# Tuning a minibinder against a tRNA methyltransferase

The starting design is a 77-residue minibinder that lays a beta sheet across helices of its target, the tRNA (guanine-N(1)-)-methyltransferase of Crocosphaera subtropica. All structures and binding effects here are computed rather than measured, and may be mistaken.

Target sequence: MNIDVITLFPDFFTSGLQSGLLGKALANHIATVNLINPRDFALDKHHRVDDIPYGGGVGMVLKPEPIFAAVNSVHRLPSTQVILLTPQGSPLTQTTLQDLSTNYQQLILICGHYEGVDERIRYLADREISLGDFILTCGEIPALALINGVVRLLPGTVGKVESLKAESFEDGLLDYPQYTRPAVFQDWQIPEVLRSGNHQLIAQWRKEQQIQRTQQRRPDLWEKFEERRKQKIEDRKHEQAE

Starting binder: MELRAELALAKVNGIRYFLLVTDRDGRRIYFVYVFRDQGNGRLKPIEIHEFDSEEELERYLAEQPITERIPIRYRRR

In silico complex, binder last:
């Protein structure tokens, strides 16, 4: 997979792309990340990429021309998605990461002033993706999160166990509690079931913990899970009735 | 006004042209990016030209080793 990042701050990505499993995946050529600076496409001799907004306001707005030129400097593969990182976009979810990792050979990521891009830059994008309902100083943070999440899902980045864990999170439930050695820490003991060696009881306990934790901490995710579960039951009833 | 863009193909020394037409303060401005193919799936801008009229633009393009012009269409949202 090729990932081309339109960024005014290429150095932002230096440590984030070199560290951990993501850094190893890139070093092993599971994916390629290229950084393209729109300042190299600036129209004037001062290399300006932003200007004051029409209608007034505080701050600067990223100009469309250097962004359009930067995006068009990339040779497109047959299956490409152009993505604008913006708080006005759809939320980044595990489902989105799975779609992007599975269905495209190339991603082109546009990073700007996050709130301060010329609206016509949206016309380049196939998708607009938000990291959440908060404002950031730049789009590079969401872009790195997206790169990390997509590359993690590519074949060869993680072992088979880690890939199965990613698929399990697709149920939309929060994760169960995890424990490692020691069995007692500060007089706090691990749950007895985890000491039992009974894999069926452990799996049941883990599912119960996912449900309880999701209900308590994320009732919105619990409602979506319950709705999907009810729909699957109704769909099976209709299929069996035929 | 709609944004307009064109890619012009030239197979001389890995050169490509990107034409971008925009409006500023009610005036049409014509930009030509001269790109060099780096052989890695990316183009590097080596020249950027600005023209105040379509006539000046077309005169410049006529002097270039262009073999094909491909309009790029964008959708409003």
């Amino acid at each position: 997979m090729n990932i081309d990042v339109i960024t005014l701050f290429p150095d932002f990505f230096t440590s984030g792309l070199q560290s951990g499993l993501l850094g190893k995946a890139l070093a092993n050529h599971i994916a390629t990340v290229n950084l393209i600076n729109p300042r190299d496409f600036a129209l004037d001799k001062h290399h300006r990429v932003d200007d004051i907004p029409y209608g007034g306001g505080v701050g600067m707005v990223l100009k469309p021309e250097p962004i359009f030129a930067a995006v068009n400097s990339v040779h497109r593969l047959p299956s490409t998605q152009v993505i604008l990182l913006t708080p006005q976009g759809s939320p980044l979810t595990q489902t989105t990461l799975q779609d992007l990792s599975t269905n495209y050979q190339q991603l082109i990521l546009i990073c700007g002033h996050y709130e301060g891009v010329d609206e016509r830059i949206r016309y380049l994008a196939d998708r607009e993706i938000s990291l959440g309902d908060f404002i950031l100083t730049c789009g590079e943070i969401p872009a790195l999160a997206l790169i990390n999440g997509v590359v993690r899902l590519l074949p060869g980045t993680v072992g088979k166990v880690e890939s199965l864990k990613a698929e399990s999170f697709e149920d939309g439930l929060l994760d169960y509690p995890q424990y490692t050695r020691p069995a007692v820490f500060q007089d706090w003991q691990i749950p007895e079931v985890l000491r039992s060696g009974n894999h069926q009881l452990i799996a049941q306990w883990r599912k119960e913990q996912q449900i309880q934790r999701t209900q308590q901490r994320r009732p919105d995710l619990w409602e979506k899970f319950e709705e999907r579960r009810k729909q699957k039951i109704e769909d099976r009833k209709h299929e069996q009735a035929e | 006004m709609e944004l307009r863009a064109e890619l012009a193909l030239a197979k001389v020394n890995g050169i490509r042209y990107f034409l971008l037409v925009t409006d500023r303060d009610g005036r049409r401005i014509y930009f030509v990016y001269v790109f060099r193919d780096q052989g890695n799936g990316r183009l590097k801008p080596i020249e950027i030209h600005e023209f105040d009229s379509e006539e000046e633009l077309e005169r410049y393009l006529a002097e270039q080793p262009i073999t094909e012009r491909i309009p790029i269409r964008y959708r409003r949202r």

The binder's Phe18, Tyr33 and Phe35 cover a patch that includes the target's Phe41, Phe68 and Ala69. Binder Gly41 and Leu43 make backbone hydrogen bonds to target His75 and Ser73, while Tyr74 in the binder's tail rests against target Phe68, Tyr123 and Leu124.

Each trial mutates the template, meaning the best design so far, and is compared with it.

## Trial 1: leucine 3 to phenylalanine

Versus the template, this mutant is predicted to bind equally well. The ring keeps leucine's contacts with target Phe68 and Arg120 and adds Tyr123, while binder Arg42 loses its hydrogen bond to target Asn34. Leucine stays.

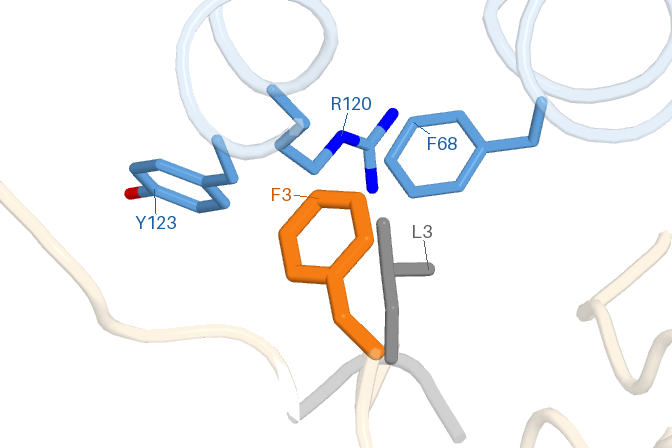
Leucine 3 (gray) to phenylalanine (orange), with target Phe68, Arg120 and Tyr123 (blue). Dashes in these pictures mark polar contacts in a single prediction; the text follows the consensus of the predictions, so the two can differ.

## Trial 2: arginine 16 to glutamate

This mutation helps predicted binding. Arginine, on the second strand, has no steady partner, whereas glutamate hydrogen-bonds to target His75. A carboxylate is a good acceptor for a histidine NH, which plausibly explains the gain. Glu16 joins the template.

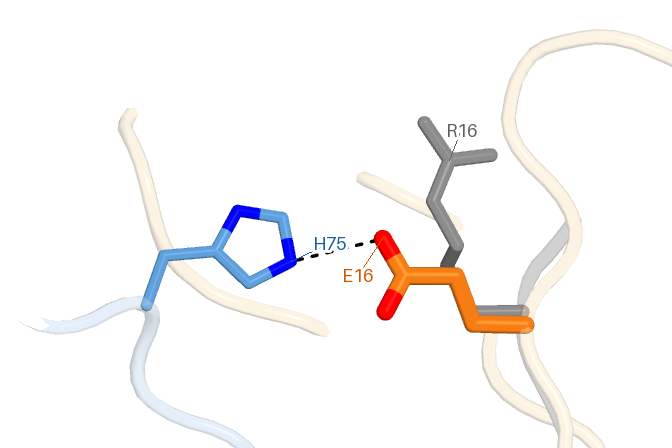
Arginine 16 to glutamate, with target His75.

## Trial 3: phenylalanine 31 to tyrosine

Carrying tyrosine, the binder is expected to bind no differently from the template. Either ring on this third-strand site leans on target Leu43, and the added hydroxyl finds no hydrogen bond across the interface. Phenylalanine stays.

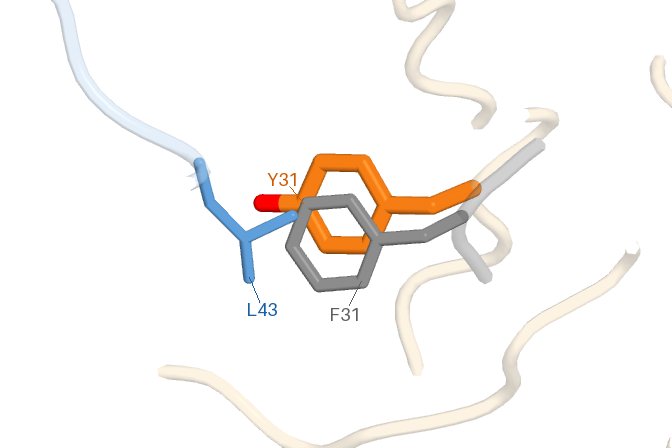
Phenylalanine 31 to tyrosine, with target Leu43.

## Trial 4: proline 45 to valine

The variant's modelled affinity comes out even with the template's. Both small, nonpolar side chains meet target Phe41 from the fourth strand, so proline's ring seems dispensable. The template is unchanged.

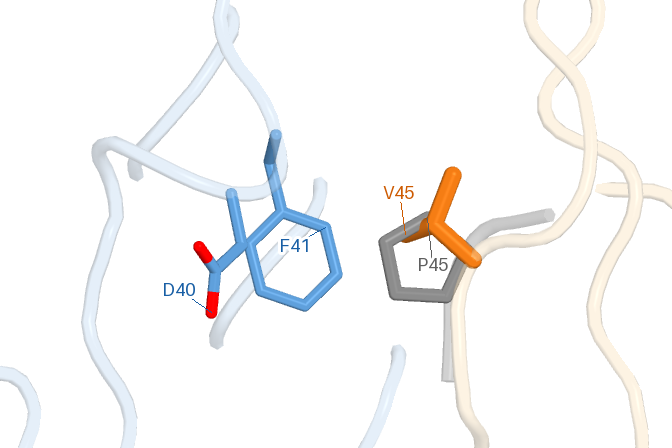
Proline 45 to valine, with target Asp40 and Phe41.

## Trial 5: aspartate 37 to leucine, tyrosine 74 to methionine

Computationally, this pair binds far less favorably than the template and is dropped. Binder Asp37 only grazes target His75, but Tyr74 sits against target Phe68, Tyr123 and Leu124 and hydrogen-bonds to Asn72. Losing that ring and hydroxyl is the likelier cause, though the variant cannot be placed reliably and neither mutation is tested alone.

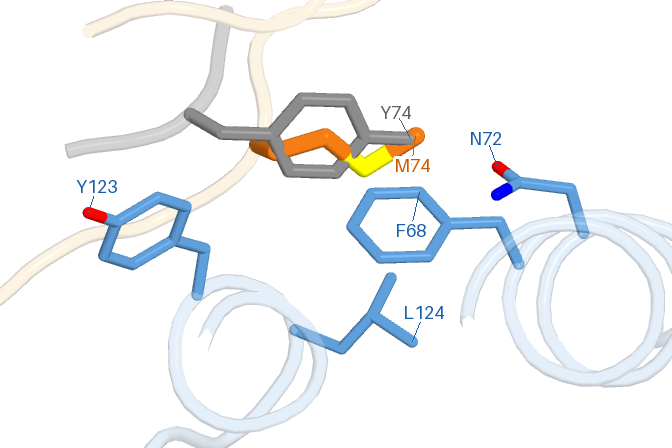
Tyrosine 74 to methionine, with target Phe68, Asn72, Tyr123 and Leu124.

## Trial 6: leucine 3 to phenylalanine, threonine 22 to serine

These mutations seem not to matter for predicted binding. Serine retains threonine's hydroxyl and its hydrogen bond to target Glu65. Phenylalanine touches only target Phe68, where leucine also reaches Arg120 and Tyr123. Neither is kept.

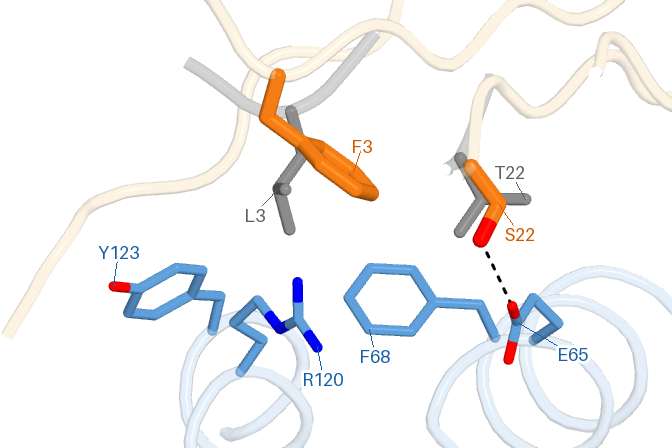
Leucine 3 to phenylalanine and threonine 22 to serine, with target Glu65, Phe68, Arg120 and Tyr123.

## Trial 7: phenylalanine 18 to leucine, proline 45 to leucine

Versus the template, this pair is predicted to bind far worse and is discarded. Binder Leu18 still touches target Ala69 and Asn72 but loses Phe68, while Leu45 keeps proline's contact with target Phe41. Binder Thr22 also loses its hydrogen bond to target Glu65. The missing aromatic pairing may be responsible, although extra bulk at binder position 45 could contribute.

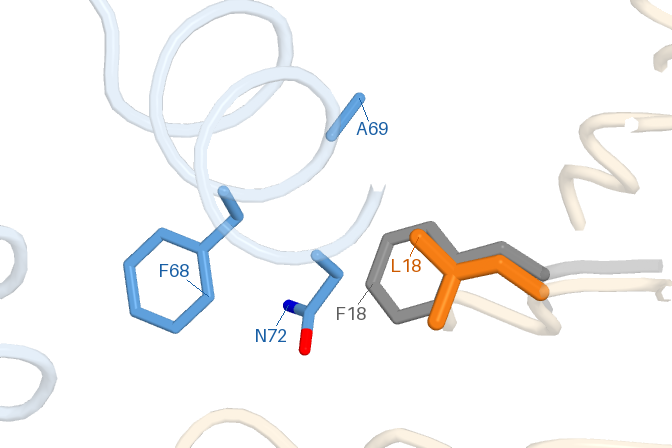
Phenylalanine 18 to leucine, with target Phe68, Ala69 and Asn72.

## Trial 8: threonine 22 to serine, phenylalanine 35 to tryptophan

Together, these hurt modelled binding, so the template stands. Tryptophan adds target Ala69 and Asn72 to phenylalanine's contacts with Phe41 and Ser73, while serine loses the hydrogen bond to target Glu65. Since serine is tolerated in trial 6, the bulky indole may be disturbing how the sheet sits.

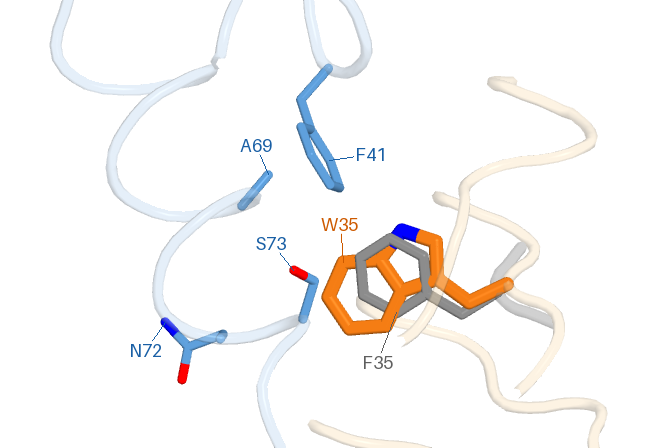
Phenylalanine 35 to tryptophan, with target Phe41, Ala69, Asn72 and Ser73.

## Trial 9: aspartate 37 to histidine, proline 45 to methionine

With both mutations, the design is expected to be a far weaker binder and is set aside. In the template, Asp37 skims target His75 and Pro45 meets target Phe41. Methionine may be too long, or the aspartate may matter indirectly; without a dependable bound structure, contacts cannot decide.

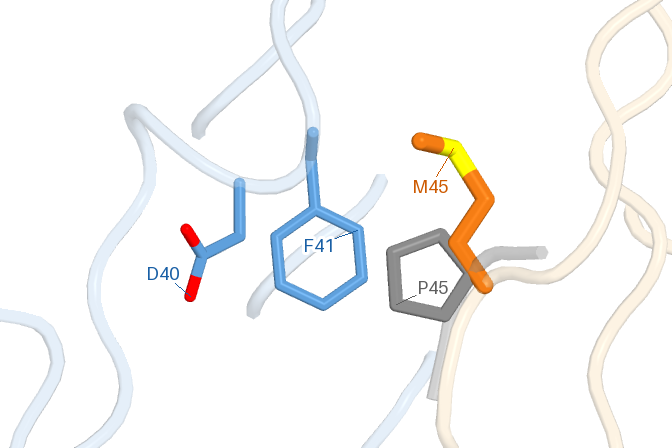
Proline 45 to methionine, with target Asp40 and Phe41.

## Trial 10: leucine 9 to arginine, tyrosine 33 to tryptophan, proline 45 to valine

This variant's predicted affinity comes out ahead of the template's. Tryptophan, a hydrogen-bond donor like tyrosine, preserves the bond to target Phe41's backbone and the packing against Phe41, Leu43 and Ala69, and extends to Glu65. Arginine brushes target His75, where leucine has no steady contact, and valine still meets target Phe41. The broader ring is a plausible contributor, but is not isolated. All three mutations carry forward.

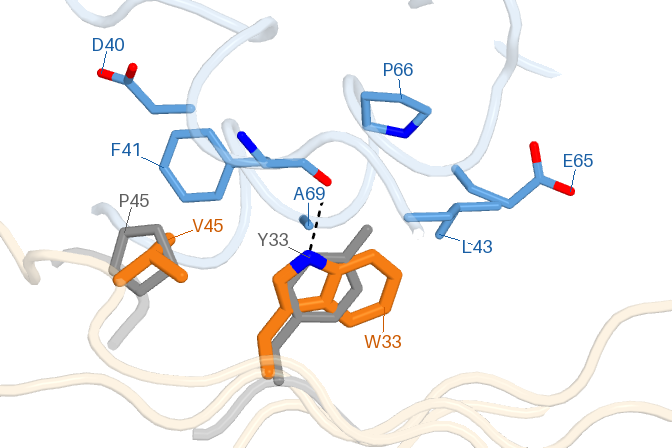
Tyrosine 33 to tryptophan and proline 45 to valine, with target Phe41, Leu43, Glu65 and Ala69.

## Trial 11: arginine 42 to methionine, isoleucine 48 to phenylalanine

Computationally, this pair binds more favorably than the template. Methionine, in a loop, keeps contact with target Asn34 and Ile36 but gives up arginine's salt bridge to Asp4 and hydrogen bond to Asn34. On the fourth strand, phenylalanine trades isoleucine's contact with target Phe41 for Leu43 and Asp44, perhaps covering that target loop better. Both enter the template.

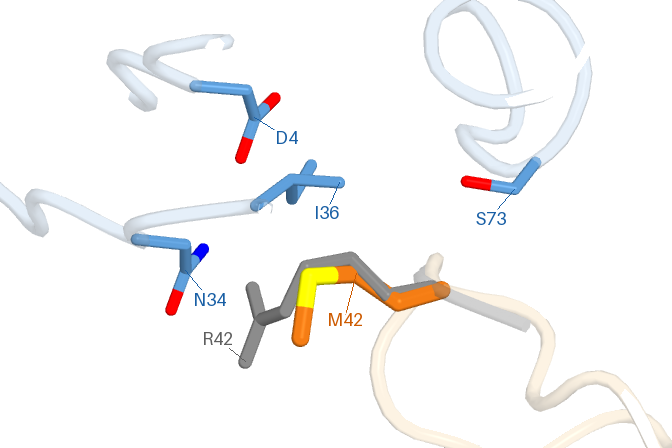
Arginine 42 to methionine, with target Asp4, Asn34 and Ile36.

## Trial 12: phenylalanine 35 to methionine, arginine 75 to lysine

In the prediction, these seem to leave binding unchanged. Methionine keeps target Ser73 but loses Phe41, suggesting a ring is optional here. Arginine and lysine alike scarcely reach target Tyr123. Neither mutation is retained.

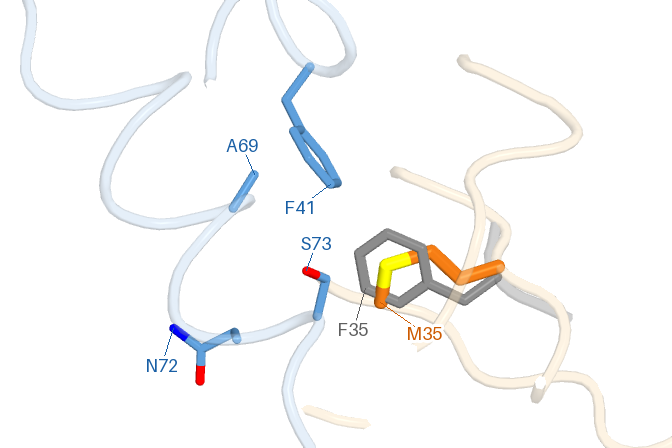
Phenylalanine 35 to methionine, with target Phe41 and Ser73.

## Trial 13: glutamate 16 to serine, tryptophan 33 to phenylalanine

Versus the template, this variant is predicted to bind far worse and is dropped. Phenylalanine cannot donate tryptophan's hydrogen bond to target Phe41's backbone, and serine may be too short to replace glutamate at target His75. Both explanations are inferences, since the variant's placement is uncertain.

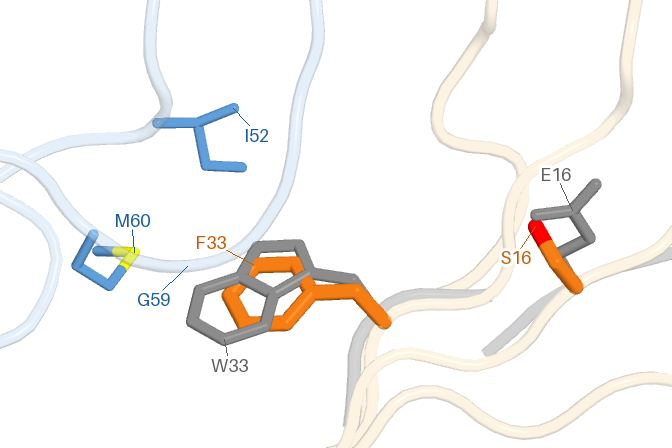
Tryptophan 33 to phenylalanine and glutamate 16 to serine, with the old binder overlaid on the new pose near target Ile52, Gly59 and Met60.

## Trial 14: arginine 24 to tyrosine, phenylalanine 48 to isoleucine

This combination hurts computed binding. Tyrosine exchanges arginine's salt bridge with target Asp44 for hydrogen bonds to target Lys63 and Glu65. Isoleucine withdraws from target Leu43 and Asp44 to Phe41. Both thus abandon target Asp44, and the new bonds apparently fail to compensate. The template stands.

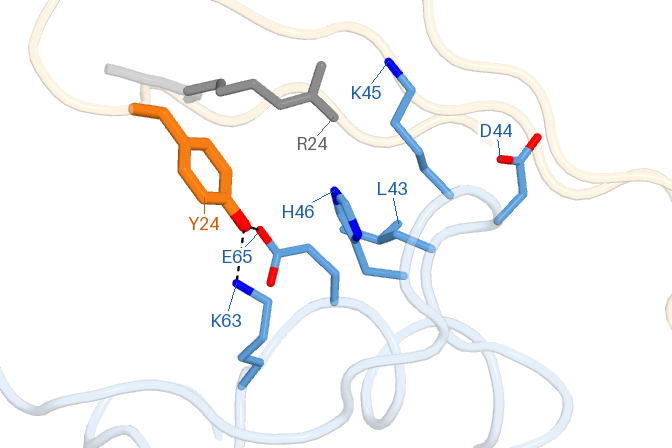
Arginine 24 to tyrosine, with target Asp44, Lys45, Lys63 and Glu65.

## Trial 15: glycine 41 to arginine, methionine 42 to phenylalanine

Carrying these loop mutations, the binder is expected to match the template. Arginine preserves glycine's backbone bond to target His75, touches Asn2 and Leu77, and forms a salt bridge with Asp4. Phenylalanine keeps target Asn34 and swaps Ile36 for Asp4 and Val74. The extra contacts bring no evident benefit, and neither mutation is kept.

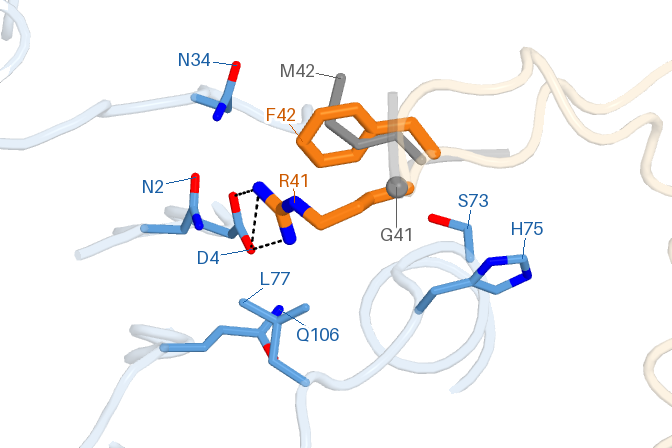
Glycine 41 to arginine and methionine 42 to phenylalanine, with target Asn2, Asp4, Asn34, His75 and Leu77.

## Trial 16: threonine 22 to serine, phenylalanine 48 to isoleucine

Modelled affinity comes out behind the template's, so both are dropped. Serine still hydrogen-bonds to target Glu65, though with less packing. Isoleucine again leaves target Leu43 and Asp44 for Phe41, and binder Arg24 loses its salt bridge. Alongside trial 14, this suggests that the binder's Phe48 matters.

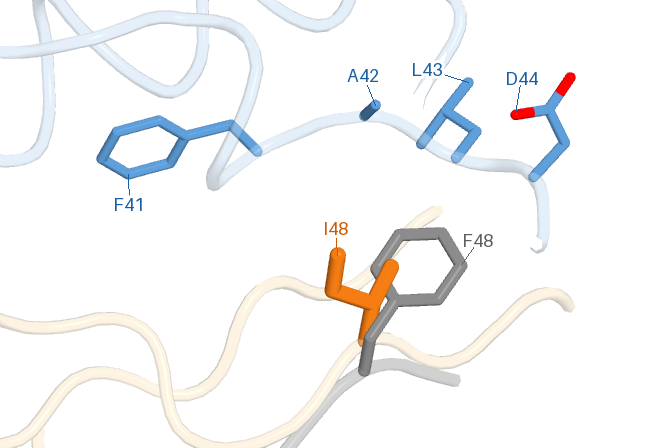
Phenylalanine 48 to isoleucine, with target Phe41, Leu43 and Asp44.

## Trial 17: threonine 22 to valine, tryptophan 33 to tyrosine, tyrosine 74 to proline

Computationally, this trio binds far less favorably than the template and is discarded. Valine lacks the hydroxyl that bonds to target Glu65. Binder Tyr33 keeps the backbone bond to target Phe41 but loses Glu65. Proline touches only target Tyr123, forfeiting Phe68, Leu124 and the Asn72 hydrogen bond. Any of these could contribute, though the tail change echoes trial 5.

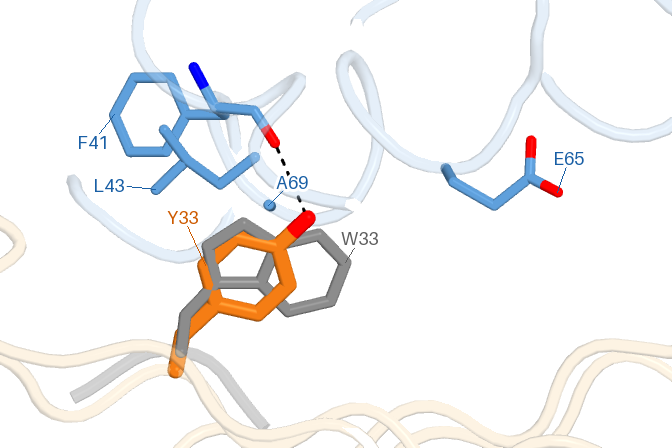
Tryptophan 33 to tyrosine, with target Phe41, Leu43, Glu65 and Ala69.

## Trial 18: leucine 20 to arginine, methionine 42 to glutamine, arginine 77 to methionine

These mutations seem to hurt predicted binding severely, and none is kept. In the template, Leu20 lies against target Glu65 and Phe68, Met42 against target Asn34 and Ile36, and Arg77 hydrogen-bonds to the target backbone at Ala125 and Asp126. Burying a charge or removing the tail's side-chain donors could be costly, but no trustworthy pose is available to check.

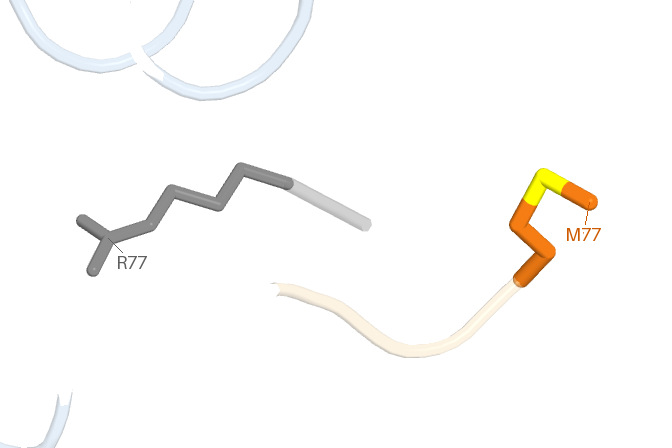
Arginine 77 to methionine, with the old binder overlaid on the new pose and no target residue near enough to draw.

## What this target wants from a binder

The best design overall comes from trial 11. It differs from the start by Arg9, Glu16, Trp33, Met42, Val45 and Phe48, and is predicted to bind far better, with moderate confidence in its modelled interface.

Final binder: MELRAELARAKVNGIEYFLLVTDRDGRRIYFVWVFRDQGNGMLKVIEFHEFDSEEELERYLAEQPITERIPIRYRRR

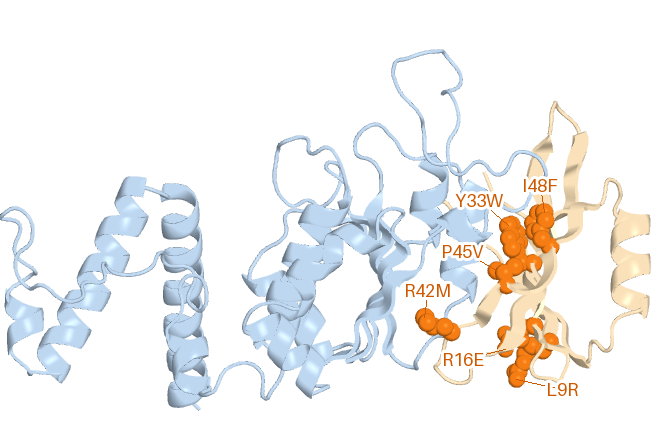
The final complex, with the target pale blue, the binder pale orange and side chains that differ from the start as orange spheres.

The predictions favor an aromatic core on the binder: Phe18 against target Phe68, Trp33 donating a hydrogen bond to target Phe41's backbone, Phe48 over target Leu43 and Asp44, and Tyr74 spanning target Phe68, Asn72 and Leu124. Around it, they favor matched polar partners: a carboxylate at binder position 16 for target His75, a hydroxyl at 22 for target Glu65, and arginines at 24 and 77 for target Asp44 and the backbone near Ala125.

Nonpolar side chains suit binder positions 20, 35 and 42, and a compact one suits 45. Binder positions 3, 31, 41 and 75 tolerate the substitutions tried. The warnings all come from combined mutations and so are tentative, but the predictions argue against stripping the core rings or their hydrogen bonds, enlarging binder positions 35 or 45, putting a charge at 20, or replacing the binder's Asp37.